# Fitting a two-helix minibinder to a DUF4251 protein

A methionine, with its flexible, sulfur-bearing side chain, sat just ahead of a run of glycines in the strand-rich site examined here. The target was a DUF4251 domain-containing protein from unclassified Chitinophagaceae, and the binder was a 63-residue miniprotein with two helices joined by a loop.

Target sequence: MKKSSIILSLFLMATLYISAQDSTSVEAMVNAKNFSFKPHTAMLLGGGVRQLTGGFELKVSKDKLIVYLPYFGRAYSAPLDPSRGALDFTSKSFLYEATERKKGGYDVIIRPKDGSDVQQMVLLISESGSASLQINSNNRQPISYNGVISR

Starting binder sequence: QEEEEFESFFKDQKKQFKVTAKIYRKQKKKNGDDDDKPYKNQLKSMKQQMKQFEKYLKKQLNQ

The predicted pose of the binder on its target:
Amino acid sequence: MKKSSIILSLFLMATLYISAQDSTSVEAMVNAKNFSFKPHTAMLLGGGVRQLTGGFELKVSKDKLIVYLPYFGRAYSAPLDPSRGALDFTSKSFLYEATERKKGGYDVIIRPKDGSDVQQMVLLISESGSASLQINSNNRQPISYNGVISR
Amino acid sequence: QEEEEFESFFKDQKKQFKVTAKIYRKQKKKNGDDDDKPYKNQLKSMKQQMKQFEKYLKKQLNQ
């Protein structure tokens, strides 16, 4: 009779607790410049969405930006140069600007300054640690990823 | 569960567009008549991406 209402209430409370705990961890990671972004999905220019296997990561630290992210050429044509592969580089000089959103989460702008082909990364991080990454490059088409951040 | 993931994904892509557009407007205002077509083309492509993705998911849901 009332057991279904109690179970539903406990489930809803558990989800709230998980969210609050994750937002505290997210704030600490973003402010300390100490986190990894691991993509699970890539969105190609031209509307394709692809699921990703593990092994890819954007690692942000105070003095390094380590990038190993998949890159797919144009979604509707054969790859022009299959050797172009992943975005795979380390930057030791980059701008990092984090802005807290009014309703929670962070907008993080990253700009490598040491000659990278990548012009800008825009990382939108939710309180739960889910994140979206957009990469603009000088010599590549833009690519987007969805994933999560963690330490 | 699937509708929640779709809504979250679309919400994130809309935010990406808004943030990118804001960056573009700031750069154009600061630099004047800087012909930075890559930013303009990026905003157009992101808008097309969002429309194509929405159509794809509508097809999957409405079979």

All structures and effects on binding were computed, and none was measured. Each round applied its mutations to the best design so far and was judged against that design.

## Round 1: F9I

With F9I, predicted affinity rose, and the mutation was kept. The starting binder could not be placed reliably on the target, whereas the new Ile9, in helix 1, rested against target Val49. Two branched hydrocarbon side chains make a natural pair, but without a dependable starting structure, the advantage over phenylalanine went unexplained.

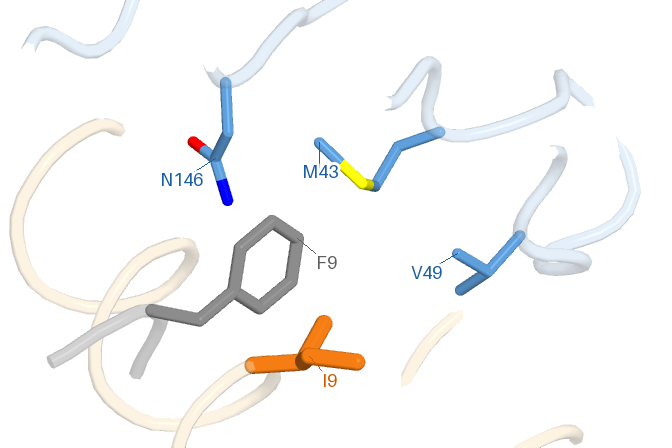
F9I beside target Met43, Val49 and Asn146, with the old side chain in gray, the new one in orange and target residues in blue. These views use one predicted model apiece and draw its polar contacts as dashes; some don't hold up in repeat predictions, and the text doesn't count them.

## Round 2: K15R/P38A

K15R/P38A improved the modelled interface, and both mutations were carried forward. Binder Lys15 had sat near the like charge of target Arg101. Arg15 did too, but it also packed against target Arg101 and Leu124 and formed a salt bridge with Asp107. Arginine's flat, charged end can stack and pair with an acid at once, which may have suited this mixed patch.

In helix 2, binder Pro38 had only brushed target Gln119, and Ala38 made no lasting contact, though alanine generally favors a helix. Helix 1 gained packing on target Gln120, Val122 and Ser132 while losing contacts with Met43, Val49 and Ser144. Neither mutation was tested alone.

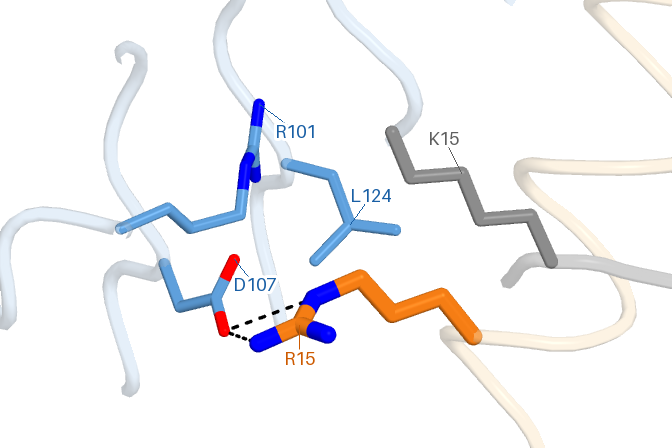
K15R with target Arg101, Asp107 and Leu124.

## Round 3: Y24L/S45K/F53H/Y56H

The predicted effect of Y24L/S45K/F53H/Y56H was negative, so the set was dropped. Binder Tyr24 had hydrogen-bonded to target Gln119 and Asn136, which a leucine side chain cannot do. Binder Lys45 packed on target Pro142 as serine had. The rings at binder positions 53 and 56 left target Val49, moving to Met43 and Gly47 for the first and Gly47 and Gly48 for the second. The lost tyrosine bonds were one plausible cost.

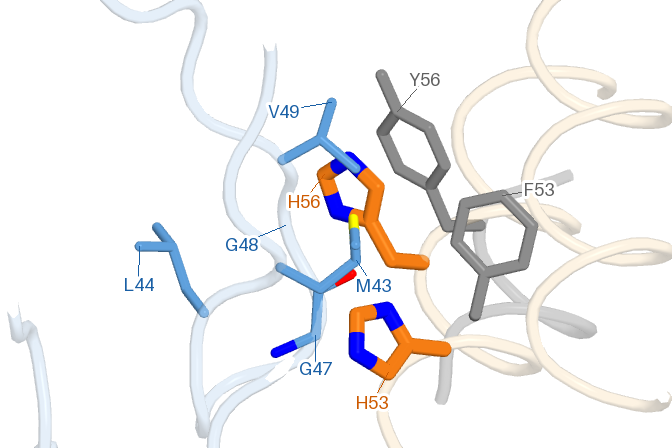
F53H and Y56H near target Met43, Gly47, Gly48 and Val49.

## Round 4: D12F/Y24T

D12F/Y24T was expected to give a weaker binder and was set aside. Binder Phe12 kept the aspartate's packing on target Ser132 and added Ala131. Binder Thr24 hydrogen-bonded to target Gln120 in place of Gln119 and Asn136. Threonine carries its hydroxyl much closer to the backbone than tyrosine does, so reach may have mattered, although the phenylalanine could also have been responsible.

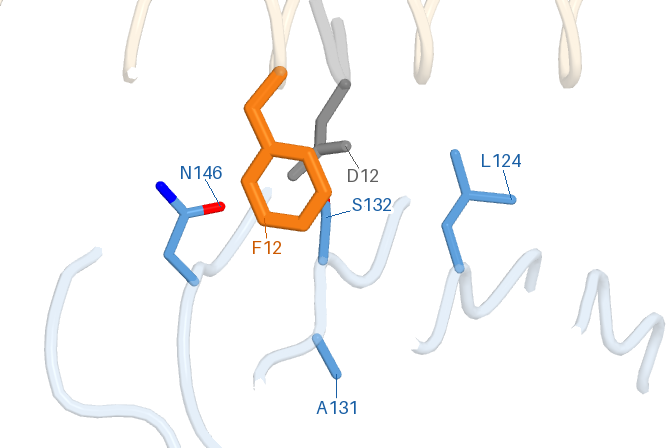
D12F among target Leu124, Ala131, Ser132 and Asn146.

## Round 5: D12N/K26R/D35N/Q42N

Predicted affinity rose with D12N/K26R/D35N/Q42N, which became the best design so far. Binder Asn12 stayed against target Ser132 and added a hydrogen bond to Asn146, perhaps because an amide can donate as well as accept such bonds. Binder positions 26 and 35 had no persistent target contact before or after.

Binder Asn42 gave up glutamine's hydrogen bond to target Asn136, but still packed there and still bonded to the Ser137 backbone. It also formed hydrogen bonds with target Tyr76, against which binder Asn41 now rested. Positions 12 and 42 thus seemed the likeliest contributors.

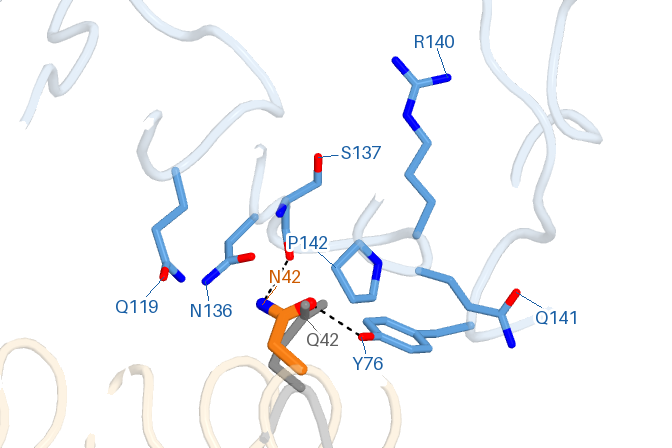
Q42N with target Tyr76, Asn136, Ser137 and their neighbors.

## Round 6: I9F/I23V/Q49N

I9F/I23V/Q49N left predicted affinity about level and was not adopted. Binder Phe9 covered target Met43 and Val49 as isoleucine had, and extended to Ala42, Ser144 and Asn146. Meanwhile, binder Val23 held target Ile109 but lost Gln120, and binder Asn49 packed on target Met43 without glutamine's hydrogen bonds to the Met43 and Leu44 backbone. Gains from the larger ring may have been offset by the two shortened side chains.

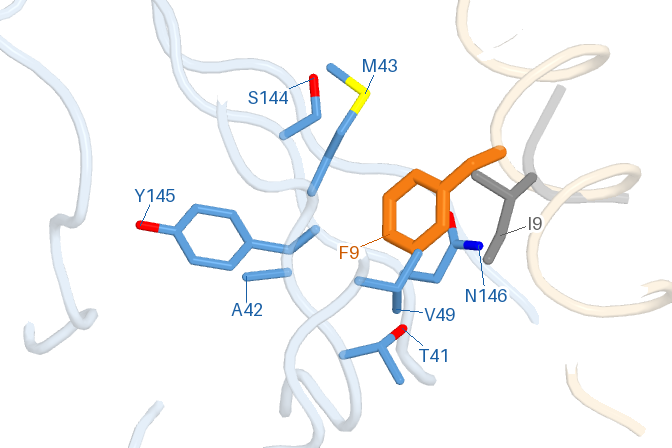
I9F amid target Ala42, Met43, Val49, Ser144 and Asn146.

## Round 7: N42S

The single mutation N42S was expected to hurt, and asparagine stayed. Binder Ser42 only grazed target Gln119, losing the hydrogen bonds to Tyr76 and Ser137 and the packing on Asn136. Binder Asn41 also came off target Tyr76. Serine was probably too short to span these partners, which suggested that polarity alone was insufficient here.

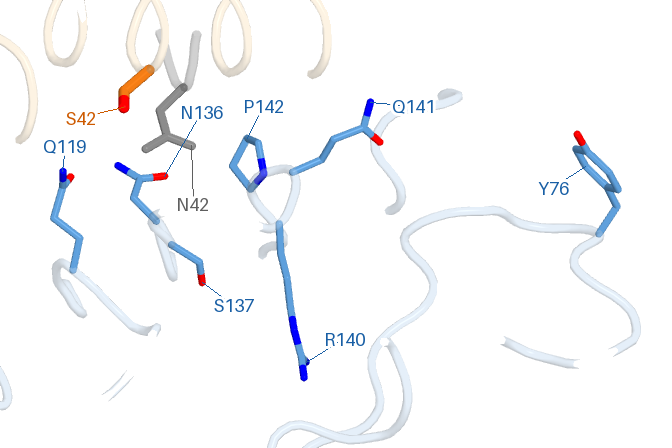
N42S alongside target Tyr76, Gln119, Asn136 and Ser137.

## Round 8: R15Q/Q27E/M46P

Under R15Q/Q27E/M46P, the modelled interface deteriorated sharply, and the variant was discarded. Binder Gln15 still touched target Leu124 but lacked the salt bridge to Asp107. Binder Glu27 gained a salt bridge with target Arg111, which glutamine had scarcely reached, yet this did not rescue the set. Binder Pro46 lost methionine's packing on target Gln134 and Pro142. Proline lacks the backbone NH that a helix relies on, so it may also have distorted helix 2.

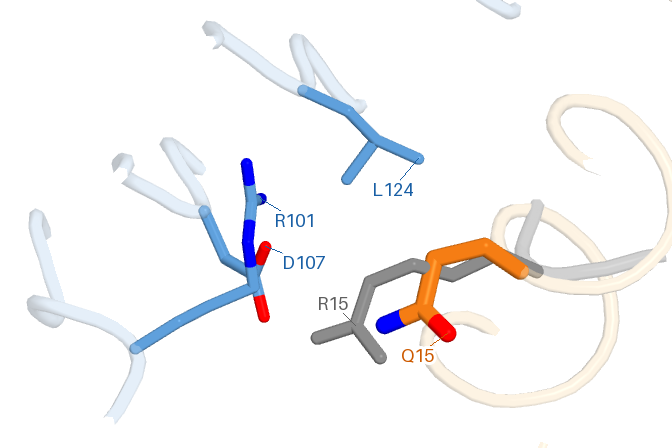
R15Q facing target Arg101, Asp107 and Leu124.

## Round 9: Y39T

Y39T had an essentially neutral predicted effect, so tyrosine remained. Binder Tyr39 had leaned on target Gln119, while threonine made only glancing contact. That packing apparently contributed little, a reminder that a visible contact need not be an important one.

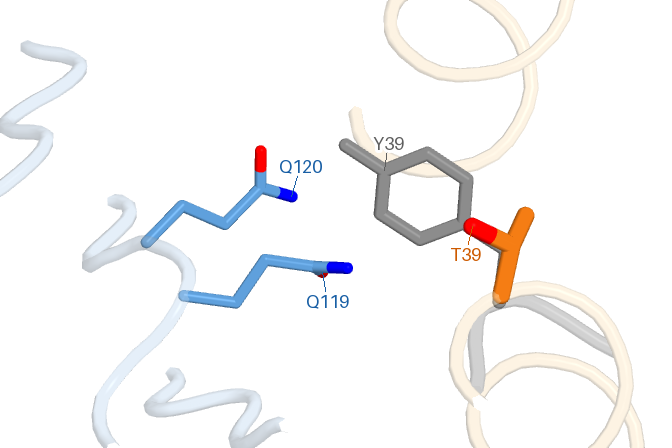
Y39T next to target Gln119 and Gln120.

## Round 10: N12R/T20I/A38G

Predicted affinity fell steeply with N12R/T20I/A38G, and none of the three was kept. The variant had no reliable placement, so only the earlier contacts offered clues. Binder Asn12 had bonded to target Asn146, binder Thr20 had lightly touched target Gln120, Gln134 and Asn136, and binder Ala38 had come to rest on target Asn138. A bulky arginine, a nonpolar isoleucine among amides or a helix-loosening glycine could each have interfered.

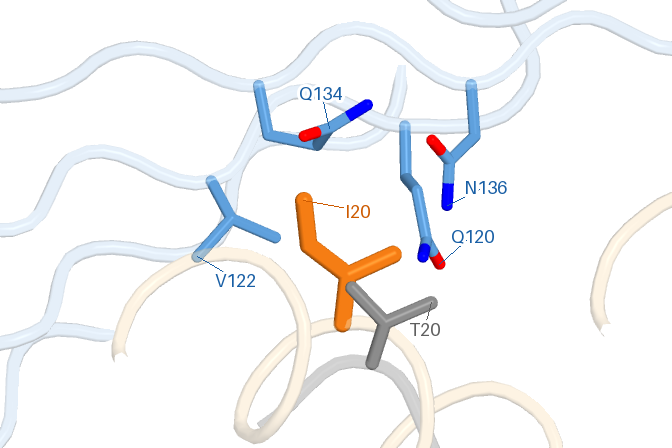
T20I, with the variant superimposed on the earlier design's pose, near target Gln120, Val122, Gln134 and Asn136.

## Round 11: I9F/Q52D/F53H

I9F/Q52D/F53H was expected to be a stronger binder and became the best design so far. Binder Phe9 spread beyond target Met43 and Val49 to Thr41, Ala42 and the strand from Ser144 to Asn146. Binder Asp52 lay against target Gly46, as glutamine had. Binder His53 exchanged phenylalanine's packing on target Gly47 and Val49 for packing on Met43 and a hydrogen bond to the Gly47 backbone. Glycine leaves its backbone accessible, which may suit a ring with polar nitrogens.

Binder Glu5 and Ser8 also gained hydrogen bonds to target Asn146, while binder Gln49 lost its bonds to target Met43 and Leu44. Both I9F and F53H had appeared in earlier sets without a net gain, so their value probably depended on the accompanying residues.

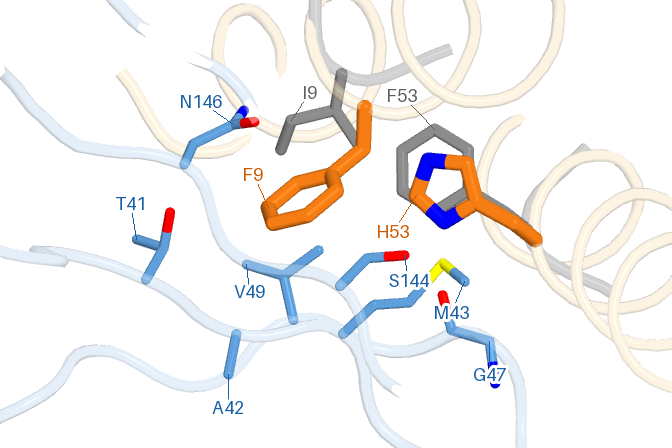
I9F and F53H with target Thr41, Met43, Gly47, Val49, Ser144 and Asn146.

## Round 12: Q27F/A38E/Y39F/D52N

For Q27F/A38E/Y39F/D52N the predicted effect was negative, and the set was left behind. Binder positions 27, 38 and 39 kept much the same contacts, and binder Asn52 traded packing on target Gly46 for a hydrogen bond to the Leu45 backbone. These local changes explained little. The cost may have been indirect, since binder Asn41 and Asn42 lost contacts with target Tyr76.

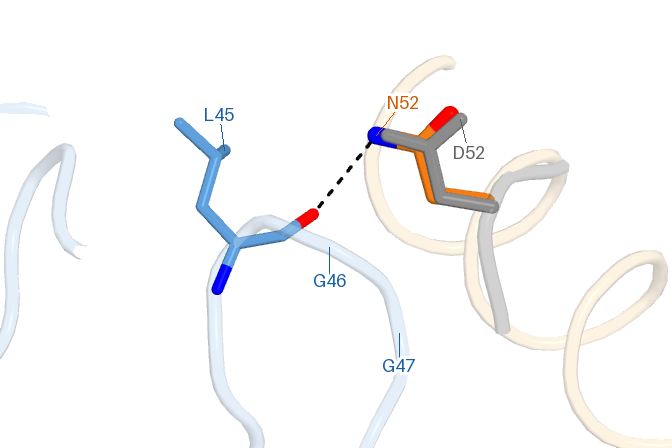
D52N beside target Leu45, Gly46 and Gly47.

## Round 13: R25K/S45K

R25K/S45K lowered predicted affinity and was not retained. Neither residue at binder position 25 engaged the target steadily. Binder Lys45 preserved serine's packing on target Pro142 and added hydrogen bonds to the backbone of Ser137, Asn138 and Arg140. On the other helix, however, binder Asn12 lost its bond to target Asn146, and binder Gln13 left target Met43 and Ser144. The local gain may have come with an unfavorable shift of the whole binder.

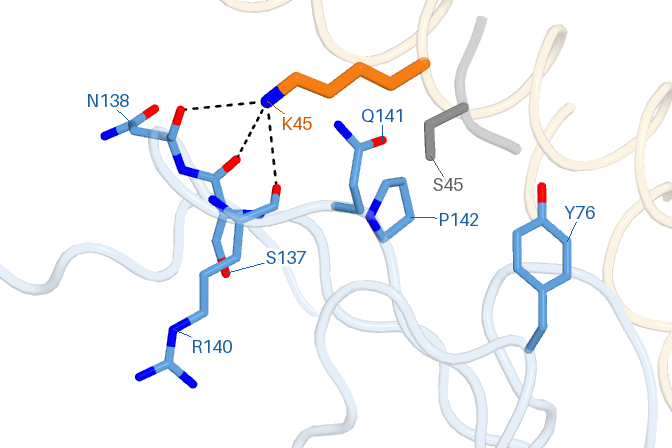
S45K near target Ser137, Asn138, Arg140 and Pro142.

## Round 14: R15K/V19I/N41K/S45K

R15K/V19I/N41K/S45K was expected to hurt badly and was rejected. No trustworthy bound arrangement emerged. The set replaced binder Arg15, the partner of target Asp107, and binder Asn41, a partner of target Tyr76. It also enlarged binder Val19, previously in only faint contact, and binder Ser45. Disturbing both helices together could have caused the drop, but the shares could not be separated.

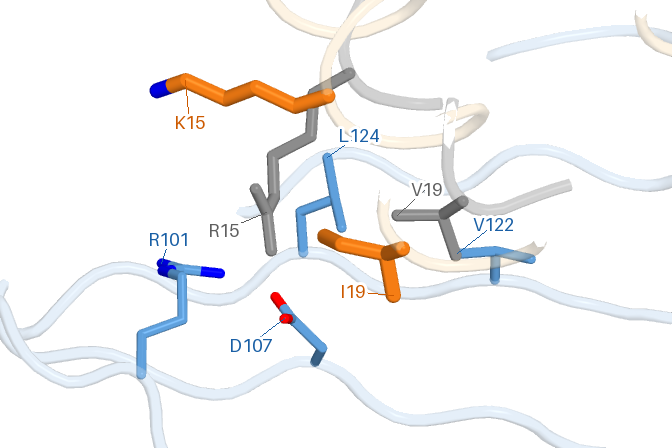
R15K and V19I with target Arg101, Asp107, Val122 and Leu124.

## Round 15: Q13V/Y24I/Q27F/M46E

With Q13V/Y24I/Q27F/M46E, predicted affinity plunged, and the mutations were dropped. The binder's position was again uncertain. Nonpolar side chains could not reproduce the hydrogen bonds from binder Gln13 to target Ser144, or from binder Tyr24 to target Gln119 and Asn136. Binder Gln27, previously against target Arg111, became aromatic, and a charge replaced binder Met46 where it had packed on target Gln134 and Pro142. Several penalties may have accumulated.

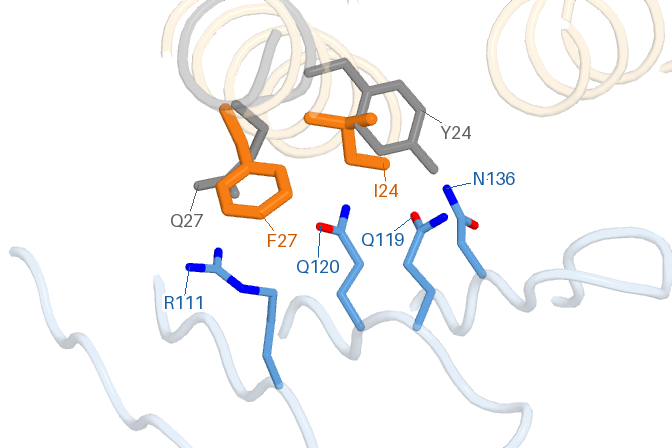
Y24I and Q27F, with the variant overlaid on the earlier design's pose, beside target Arg111, Gln119, Gln120 and Asn136.

## Round 16: F6V/R15E/M46Q

F6V/R15E/M46Q was expected to be a much weaker binder and was not taken forward. Binder Val6 retained target Val49 but lost Gly48. Binder Glu15 formed a salt bridge with target Arg101 in place of arginine's bridge to Asp107. Binder Gln46 kept methionine's packing partners and added a hydrogen bond to target Asn136. These reasonable-looking contacts did not account for so large a fall, though binder Asn41 once more separated from target Tyr76.

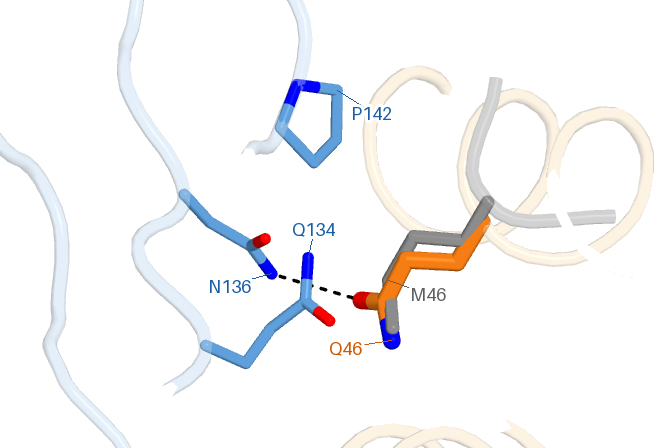
M46Q among target Gln134, Asn136 and Pro142.

## Round 17: I23S

The modelled interface deteriorated with I23S, so isoleucine stayed. Binder Ile23 had packed against target Ile109 and Gln120, whereas serine hydrogen-bonded to target Glu97 and Arg111. The bonds from binder Asn12 to target Asn146 and from binder Tyr24 to target Gln119 also disappeared. The hydrophobic contact had probably helped hold helix 1 in position.

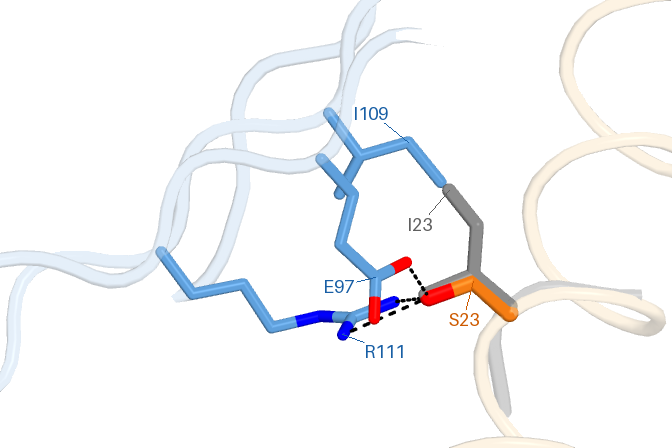
I23S, with the old binder superimposed on the new pose, near target Glu97, Ile109 and Arg111.

## The resulting design

The best design overall came from round 11. It carried D12N/K15R/K26R/D35N/P38A/Q42N/Q52D/F53H, with position 9 back at its original phenylalanine. Its interface was modelled with confidence, and its predicted affinity was far above that of the start.

Final binder sequence: QEEEEFESFFKNQKRQFKVTAKIYRRQKKKNGDDNDKAYKNNLKSMKQQMKDHEKYLKKQLNQ

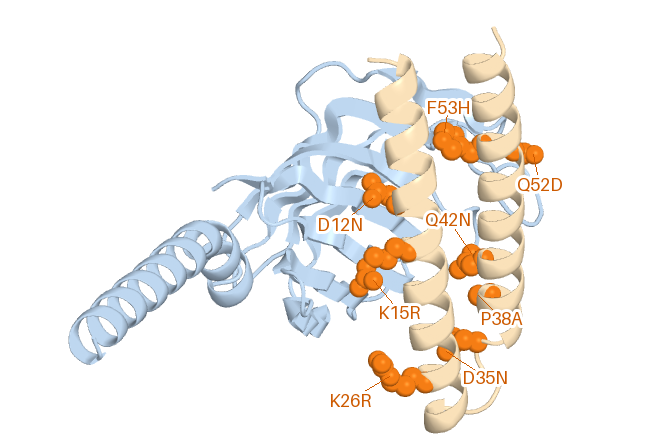
The whole final complex, with the target in pale blue, the binder in pale orange and side chains that differ from the start as orange spheres.

## What this target wanted from a binder

On helix 1, the predictions favored a hydrophobic residue at position 9 against target Met43 and Val49, with isoleucine or phenylalanine serving according to context. They also favored isoleucine over serine at binder position 23, against target Ile109. Combined mutations gave less direct support to arginine at 15 for target Asp107, tyrosine at 24 for target Gln119 and Asn136, and amides at 12 and 13 for target Asn146 and Ser144. Binder Gln16 bonded to target Val122 and Ser132 but was never varied.

On helix 2, the clearest predicted preference was for asparagine at 42, linking target Tyr76, Asn136 and Ser137, with binder Asn41 alongside. The favored design also placed binder Met46 on target Gln134 and Pro142, and binder His53 between target Met43 and Gly47. Binder position 39 tolerated threonine.

The predictions argued against serine at binder positions 23 and 42. Every set that replaced binder Arg15, Tyr24 or Met46, or introduced Lys45, also fared worse, although none of those mutations was isolated. New hydrogen bonds and salt bridges often failed to raise predicted affinity when contacts elsewhere were lost, especially those with target Tyr76 or Asn146.